The target is a DUF2513 domain-containing protein from Gammaproteobacteria.

Target sequence: MRIDYDEMKKILNIFLDSPHAFITLKDTGILEVNDEQEEILLFTLLLMVENGLISNDELETGSPSCIGIHMTNSTPRVNSARKIRLTQNGHDFASALAQKPILERIKKEFADAPFDVVKDVSKSMLAKFFKDKLGLE

Starting minibinder: QEVEVTKEQAEYLLGKEYLPEYKEKIDKLFENGPTVKIEAEDDEEREEMKEALKAANKALKALKQ

The two are predicted to dock like this:
Amino acid sequence: MRIDYDEMKKILNIFLDSPHAFITLKDTGILEVNDEQEEILLFTLLLMVENGLISNDELETGSPSCIGIHMTNSTPRVNSARKIRLTQNGHDFASALAQKPILERIKKEFADAPFDVVKDVSKSMLAKFFKDKLGLE
Amino acid sequence: QEVEVTKEQAEYLLGKEYLPEYKEKIDKLFENGPTVKIEAEDDEEREEMKEALKAANKALKALKQ
């Protein structure tokens, strides 16, 4: 399954739109989606935690269990009340994806790139965008 | 179609890539006030810039805690 950057941006916005520092896994909609949407949402959440974009309330990240997802031989088990947050890396990436030209360029030109490359390129594009808007040469 | 940017937001968004090179220019840019106004080309770009600044603010809050 390819990385769905539209879904990733949607998840990032759930954190950004919350007035609180933490949301719960339930707030992502994991319990409300159909089977097709569940697979996309689950894959996107797994990618985000694997890459350190989200963590739990003890600042642990890197594995699905940190955010309340427990992989099994059958349907994954979820702890929907698990508190989760954006890490600093998550906020950095969210800032970049807020720019539609950056999101569209990632989807068009970096669709097959490793996610580490996408993170670096998106930060560079965002930094250049604001450098130019501030009139810095 | 203007968007206001604080010095902290500007420094965060420029990051390690540009902040060391442009620090003096940034200090001068903000010498007359806490914010600087930048121009968006249209309403869509203005909202995108505001969303990026919103994410930057949340990141800055997290660093202060």

All structures here are computed rather than measured, so every effect on binding is a prediction.

## Variant 1: L14A and E45D

Binder L14, in helix 1, rests against target K131. E45, in helix 3, lies on target F129 and forms a salt bridge with K133. Shortening both is expected to hurt badly, and the starting design remains the incumbent. The variant has no reliable modelled pose. Aspartate keeps the charge but not the reach, and alanine gives up nonpolar surface, so either could be responsible.

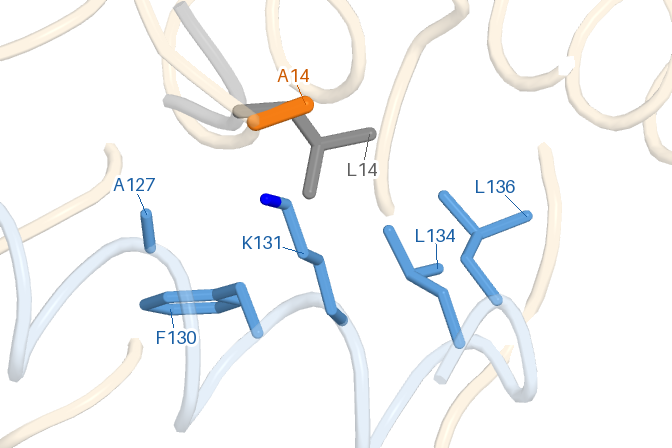
L14A beside target F130, K131 and L134, with the old side chain gray, the new one orange and target residues blue. These views use one predicted model apiece and draw its polar contacts as dashes; the discussion ignores those that don't recur across predictions.

## Variant 2: A40I and A59S

Binder A40 sits in a loop and only grazes target K133, while A59, in helix 3, lies against target H91. The pair is expected to hurt and is dropped. Again the binder cannot be placed with confidence. Isoleucine may strain the loop, or serine may suit the helix and the histidine ring less well than alanine.

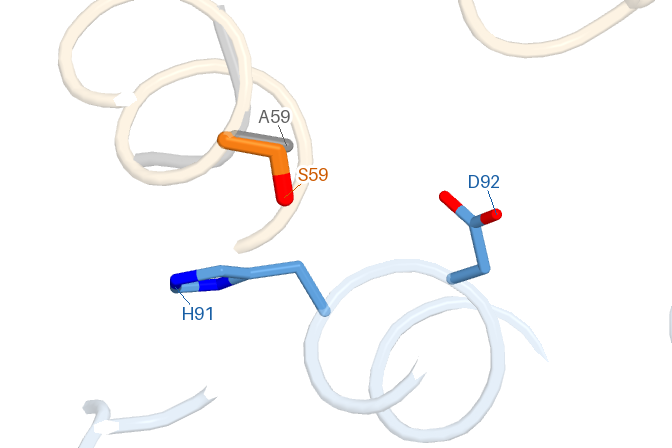
A59S near target H91 and D92, with the variant overlaid on the earlier design's pose.

## Variant 3: L13D and E45Y

Binder L13, in helix 1, nestles against target L126 and F130, and E45 spans target F129 and K133. These mutations are expected to hurt severely, leaving the incumbent in place. No dependable complex emerges. Burying a carboxylate against a hydrophobic patch is usually costly, and tyrosine cannot make the salt bridge, so both are plausible causes.

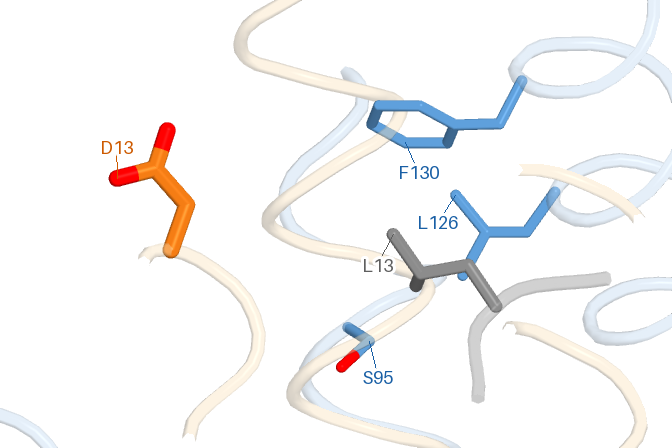
L13D near target L126 and F130, with the variant superposed on the earlier design's pose.

## Variant 4: E17Q and Y18I

The binder's loop residue E17 hydrogen-bonds to target S124, and Y18, in helix 2, covers target A127, K128 and K131. No real change in binding is expected, and the incumbent stays. Q17 finds no lasting partner and I18 merely brushes A127, while binder Y12 gains a hydrogen bond to the target's D92 backbone. The lost contacts seem to contribute little.

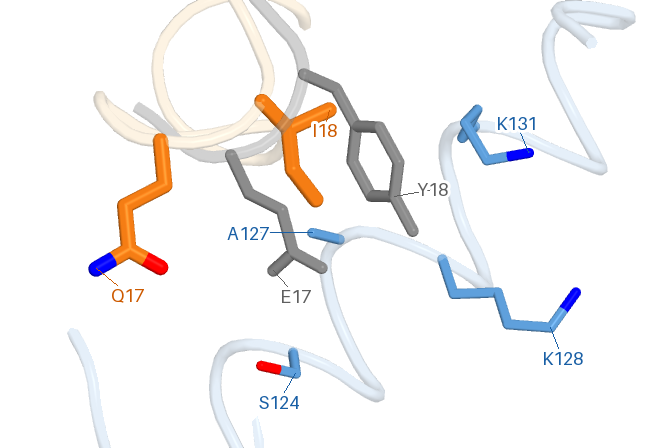
Y18I and E17Q with target S124, A127, K128 and K131.

## Variant 5: Y18E and E48N

Binder Y18, lying across target A127, K128 and K131, becomes glutamate. E48, in helix 3, becomes asparagine; it touches target Q99 and K100 and bonds to Q99 through its own backbone. The expected effect is neutral, so neither is kept. E18 forms a salt bridge with K131, N48 preserves the old contacts, and binder E17 lets go of target S124. Position 18 apparently can meet the lysine through either charge or packing.

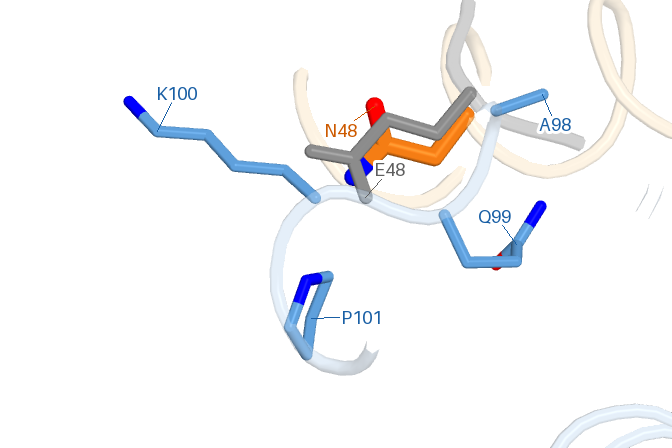
E48N beside target A98, Q99, K100 and P101.

## Variant 6: E51Q and A62L

Both binder residues lie in helix 3 and make only glancing contact, E51 with target K9 and A98, and A62 with target R85. Together the mutations are expected to help greatly, and this variant becomes the incumbent.

Q51 hydrogen-bonds to target N13 and D17 and leans on L16 and A98, while L62 reaches target R85 and T87. An amide can donate a hydrogen bond to D17, which would repel a glutamate, and leucine probably fills space that alanine leaves empty. The gain cannot be divided between them.

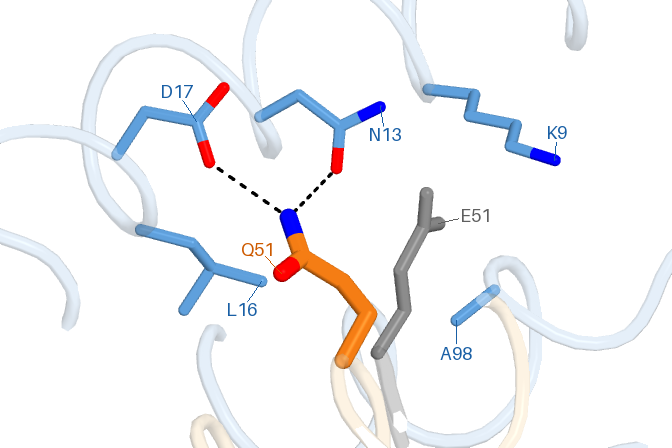
E51Q among target K9, N13, L16, D17 and A98.

## Variant 7: E41D and L63K

Binder E41, in a loop, skims target K133, and L63, near the end of helix 3, sits against target Q88. This combination is expected to hurt and is not kept. D41 gains a salt bridge with K133, but K63 hardly reaches Q88. Binder Y12 also loses a hydrogen bond to Q88, and L62 slips off target R85. Loosening this end of the interface may cost more than the new ion pair returns.

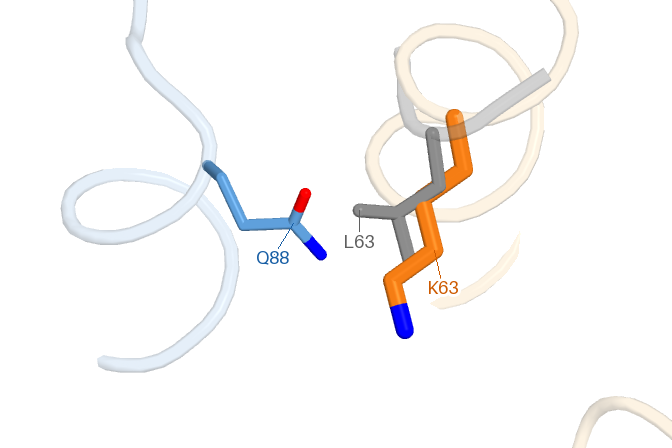
L63K next to target Q88.

## Variant 8: L13I and A56T

Binder L13 contacts target L126 and F130, whereas A56, in helix 3, has no consistent partner. The pair is expected to help, and both mutations join the incumbent. I13 holds the same hydrophobic patch, and T56 adds a hydrogen bond to target S95. That bond is a plausible source of the gain, which comes even though binder A52 leaves target F130 and K58 loses its bonds to the target backbone at F15 and L16.

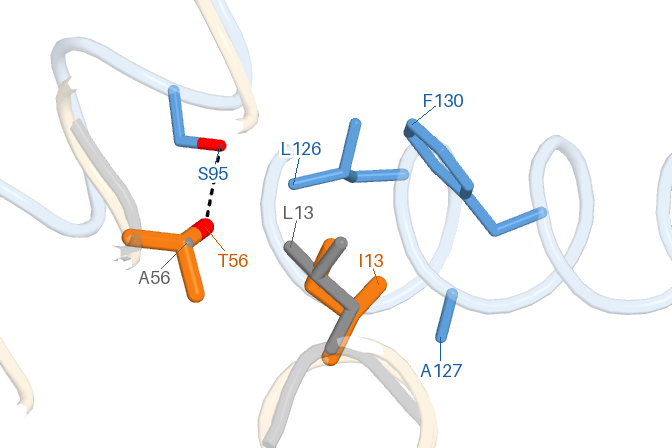
L13I and A56T with target S95, L126, A127 and F130.

## Variant 9: A10L and A52S

Binder A10, in helix 1, is just within reach of target L134. A52, in helix 3, sits on target S95 and bonds to it through its own backbone. Binding is expected to stay about the same, and the incumbent stands. L10 now presses against L134, and S52 adds hydrogen bonds to target Q99 and the S95 backbone. Binder Y18, however, comes away from target A127, K128 and K131, so gains and losses may cancel.

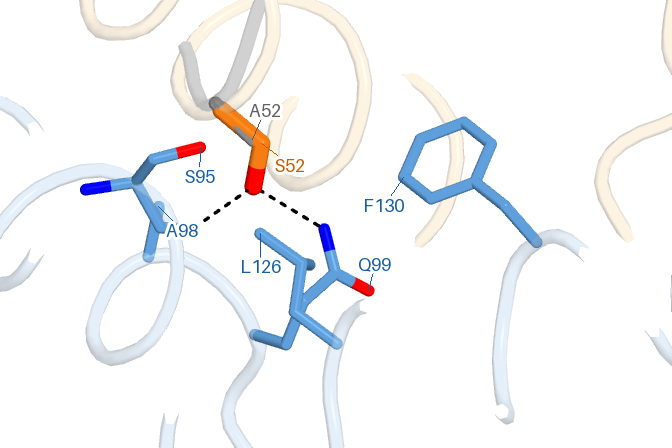
A52S near target S95, Q99 and F130.

## Variant 10: E45F and L62A

Binder E45 engages target F129 and K133, and L62 now lies along target R85, T87 and Q88. Replacing them is expected to hurt a great deal, and both are retained as they were. The complex has no trustworthy pose. Since the starting design docks with alanine at 62, suspicion falls on position 45. Aspartate, tyrosine and phenylalanine there all accompany large losses, suggesting that both the length and charge of glutamate matter, though none is tested alone.

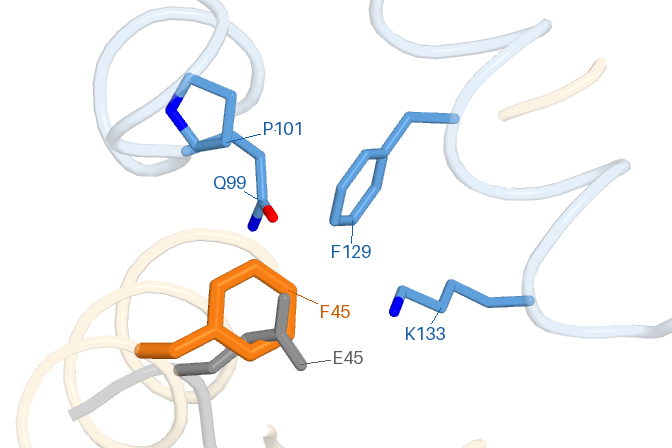
E45F beside target Q99, P101, F129 and K133.

## Variant 11: A52T and K54Y

Binder A52 rests on target S95. K54, also in helix 3, forms a salt bridge with target D17 and a hydrogen bond to the L16 backbone. The expected result is a wash, so the incumbent is unchanged. T52 extends to target L126 and F130 and bonds to Q99, while Y54 only lies against L16, and binder Q51 loses its bond to target N13. Better filling at 52 may offset the lost polar contacts.

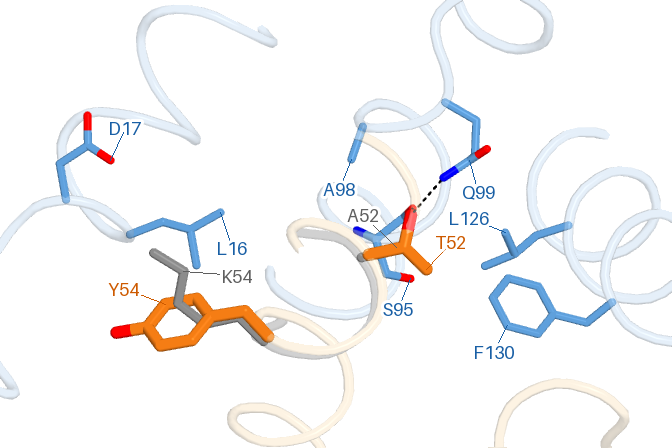
A52T and K54Y with target L16, D17, S95, Q99 and F130.

## Variant 12: Y18L and E48D

Binder Y18 covers target A127, K128 and K131, while E48 runs along target A98, Q99 and K100 and bonds to the K100 backbone. These mutations are expected neither to help nor to hurt, and are set aside. L18 reproduces the tyrosine's contacts, so the ring seems dispensable. D48 loses K100 but keeps A98 and the bond from its own backbone to Q99, which may be enough.

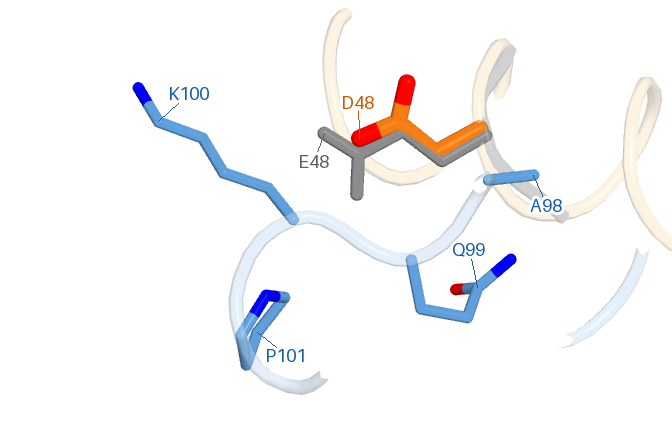
E48D alongside target A98, Q99, K100 and P101.

## Variant 13: I38R and K54R

Binder I38, in strand 2, tucks against target F130, K133 and L134, and K54 holds target D17 and the L16 backbone. Arginine at both sites is expected to hurt, and the incumbent survives. R38 bonds to the backbone of K133 and L134 but leaves F130. R54 has no stable contact, and binder Q51 loses L16 and D17. Likely costs are a charge at the hydrophobic patch and a disrupted network around D17.

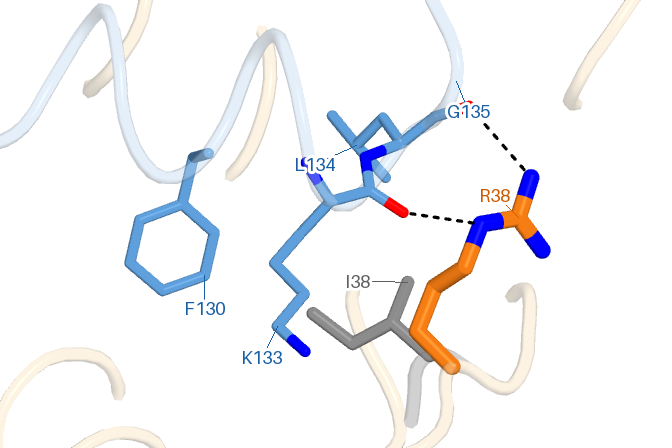
I38R near target F130, K133 and L134.

## Variant 14: Y12S and Y22K

Binder Y12, in helix 1, hydrogen-bonds to target Q88 and D92. Y22, in helix 2, spreads over target K131, L136 and E137. Exchanging both tyrosines is expected to hurt, so they stay. S12 makes no lasting contact, presumably because it is too short. K22 bonds to the E137 backbone but gives up K131 and L136, and either loss could matter.

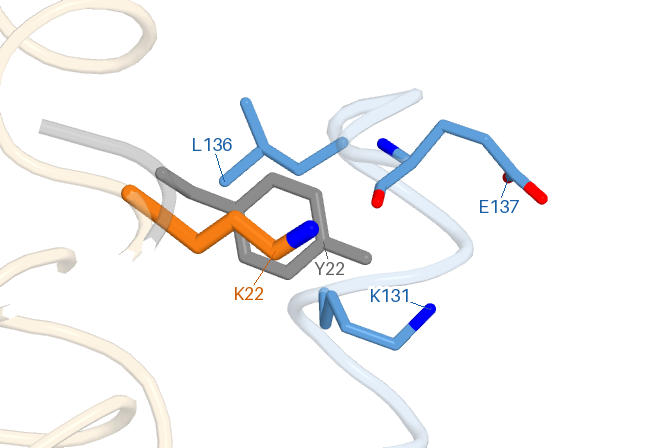
Y22K with target K131, L136 and E137.

## Variant 15: E48K and A55K

Binder E48 lines target A98, Q99 and K100, and A55, in helix 3, fits against target L16, A94 and S95. The lysines are expected to hurt sharply and are discarded. K48 brings a like charge close to target K9. K55 keeps its neighbors and bonds to the A94 backbone, but binder Q51 loses target N13 and L16, and binder E44 loses its salt bridge with target K100. Repulsion and crowding probably both contribute.

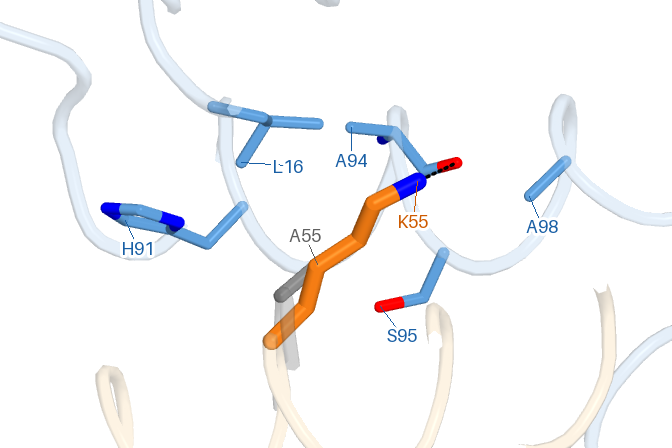
A55K among target L16, H91, A94, S95 and A98.

## Variant 16: Y12F and A55K

Binder Y12 gives up the hydroxyl that bonds to target Q88 and D92, and lysine again replaces A55 beside target L16, A94 and S95. Here too the pair is expected to hurt heavily, and the incumbent holds. F12 scarcely meets its former partners. K55 turns toward target N13, L16 and A98, and binder Q51 again loses N13 and L16. The repeat suggests that a long side chain at 55 displaces Q51, although the missing hydroxyl may add to the damage.

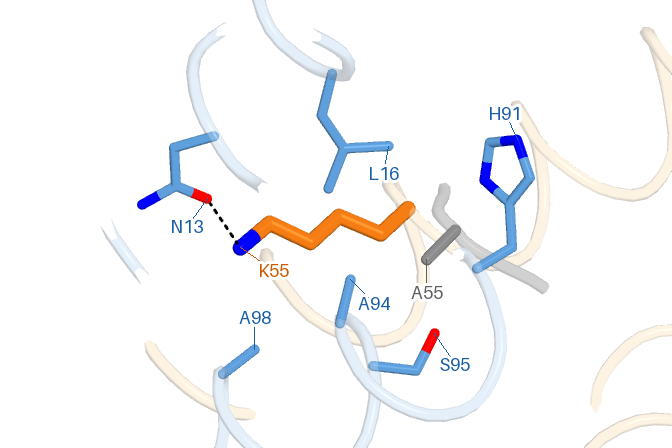
A55K with target N13, L16, A94 and A98.

## Variant 17: I13L and E48D

Binder I13, against target L126 and F130, returns to leucine, and E48, along target A98, Q99 and K100, is shortened again. Little difference is expected, and the incumbent is kept. L13 touches the same residues, and D48 behaves as in variant 12. Leucine and isoleucine look interchangeable here, which points to T56 as the likelier source of the gain in variant 8.

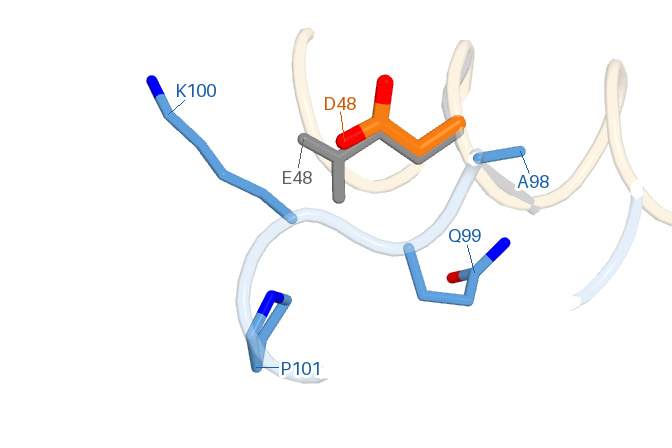
E48D near target A98, Q99 and K100.

## The final design

The best design is variant 8, which carries L13I, E51Q, A56T and A62L. It is predicted to bind far better than the start, with a confidently modelled interface.

Final sequence: QEVEVTKEQAEYILGKEYLPEYKEKIDKLFENGPTVKIEAEDDEEREEMKQALKATNKALKLLKQ

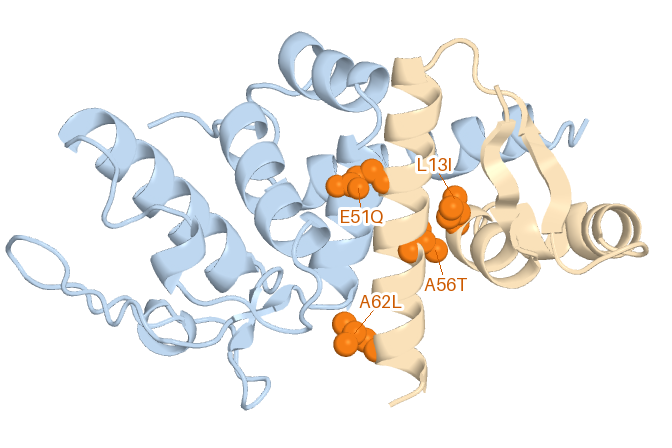
The whole final complex, with the target pale blue, the binder pale orange and side chains that differ from the start as orange spheres.

## What this target wants

Since mutations come in pairs, preferences at single positions are inferences. The predictions favor nonpolar cover over target L126, F130 and L134, supplied by leucine or isoleucine at binder 13 together with L29, I38 and L53. Beside that patch, they favor glutamate at binder 45, reaching across target F129 to K133.

Further along helix 3, they favor glutamine at 51 for target N13 and D17, a small residue at 55 against L16, threonine at 56 for S95, and leucines at 62 and 63 around R85 to Q88. Tyrosine is favored at binder 12, for target Q88 and D92, and at 22, over target K131 and L136. Binder positions 17 and 18 appear permissive, 52 accepts serine or threonine, and 48 accepts asparagine or aspartate.

The changes to avoid, on these predictions, are charges at binder 13 or 38, replacement of E45, bulk at 55, and lysine at 48, close to the target's own lysines.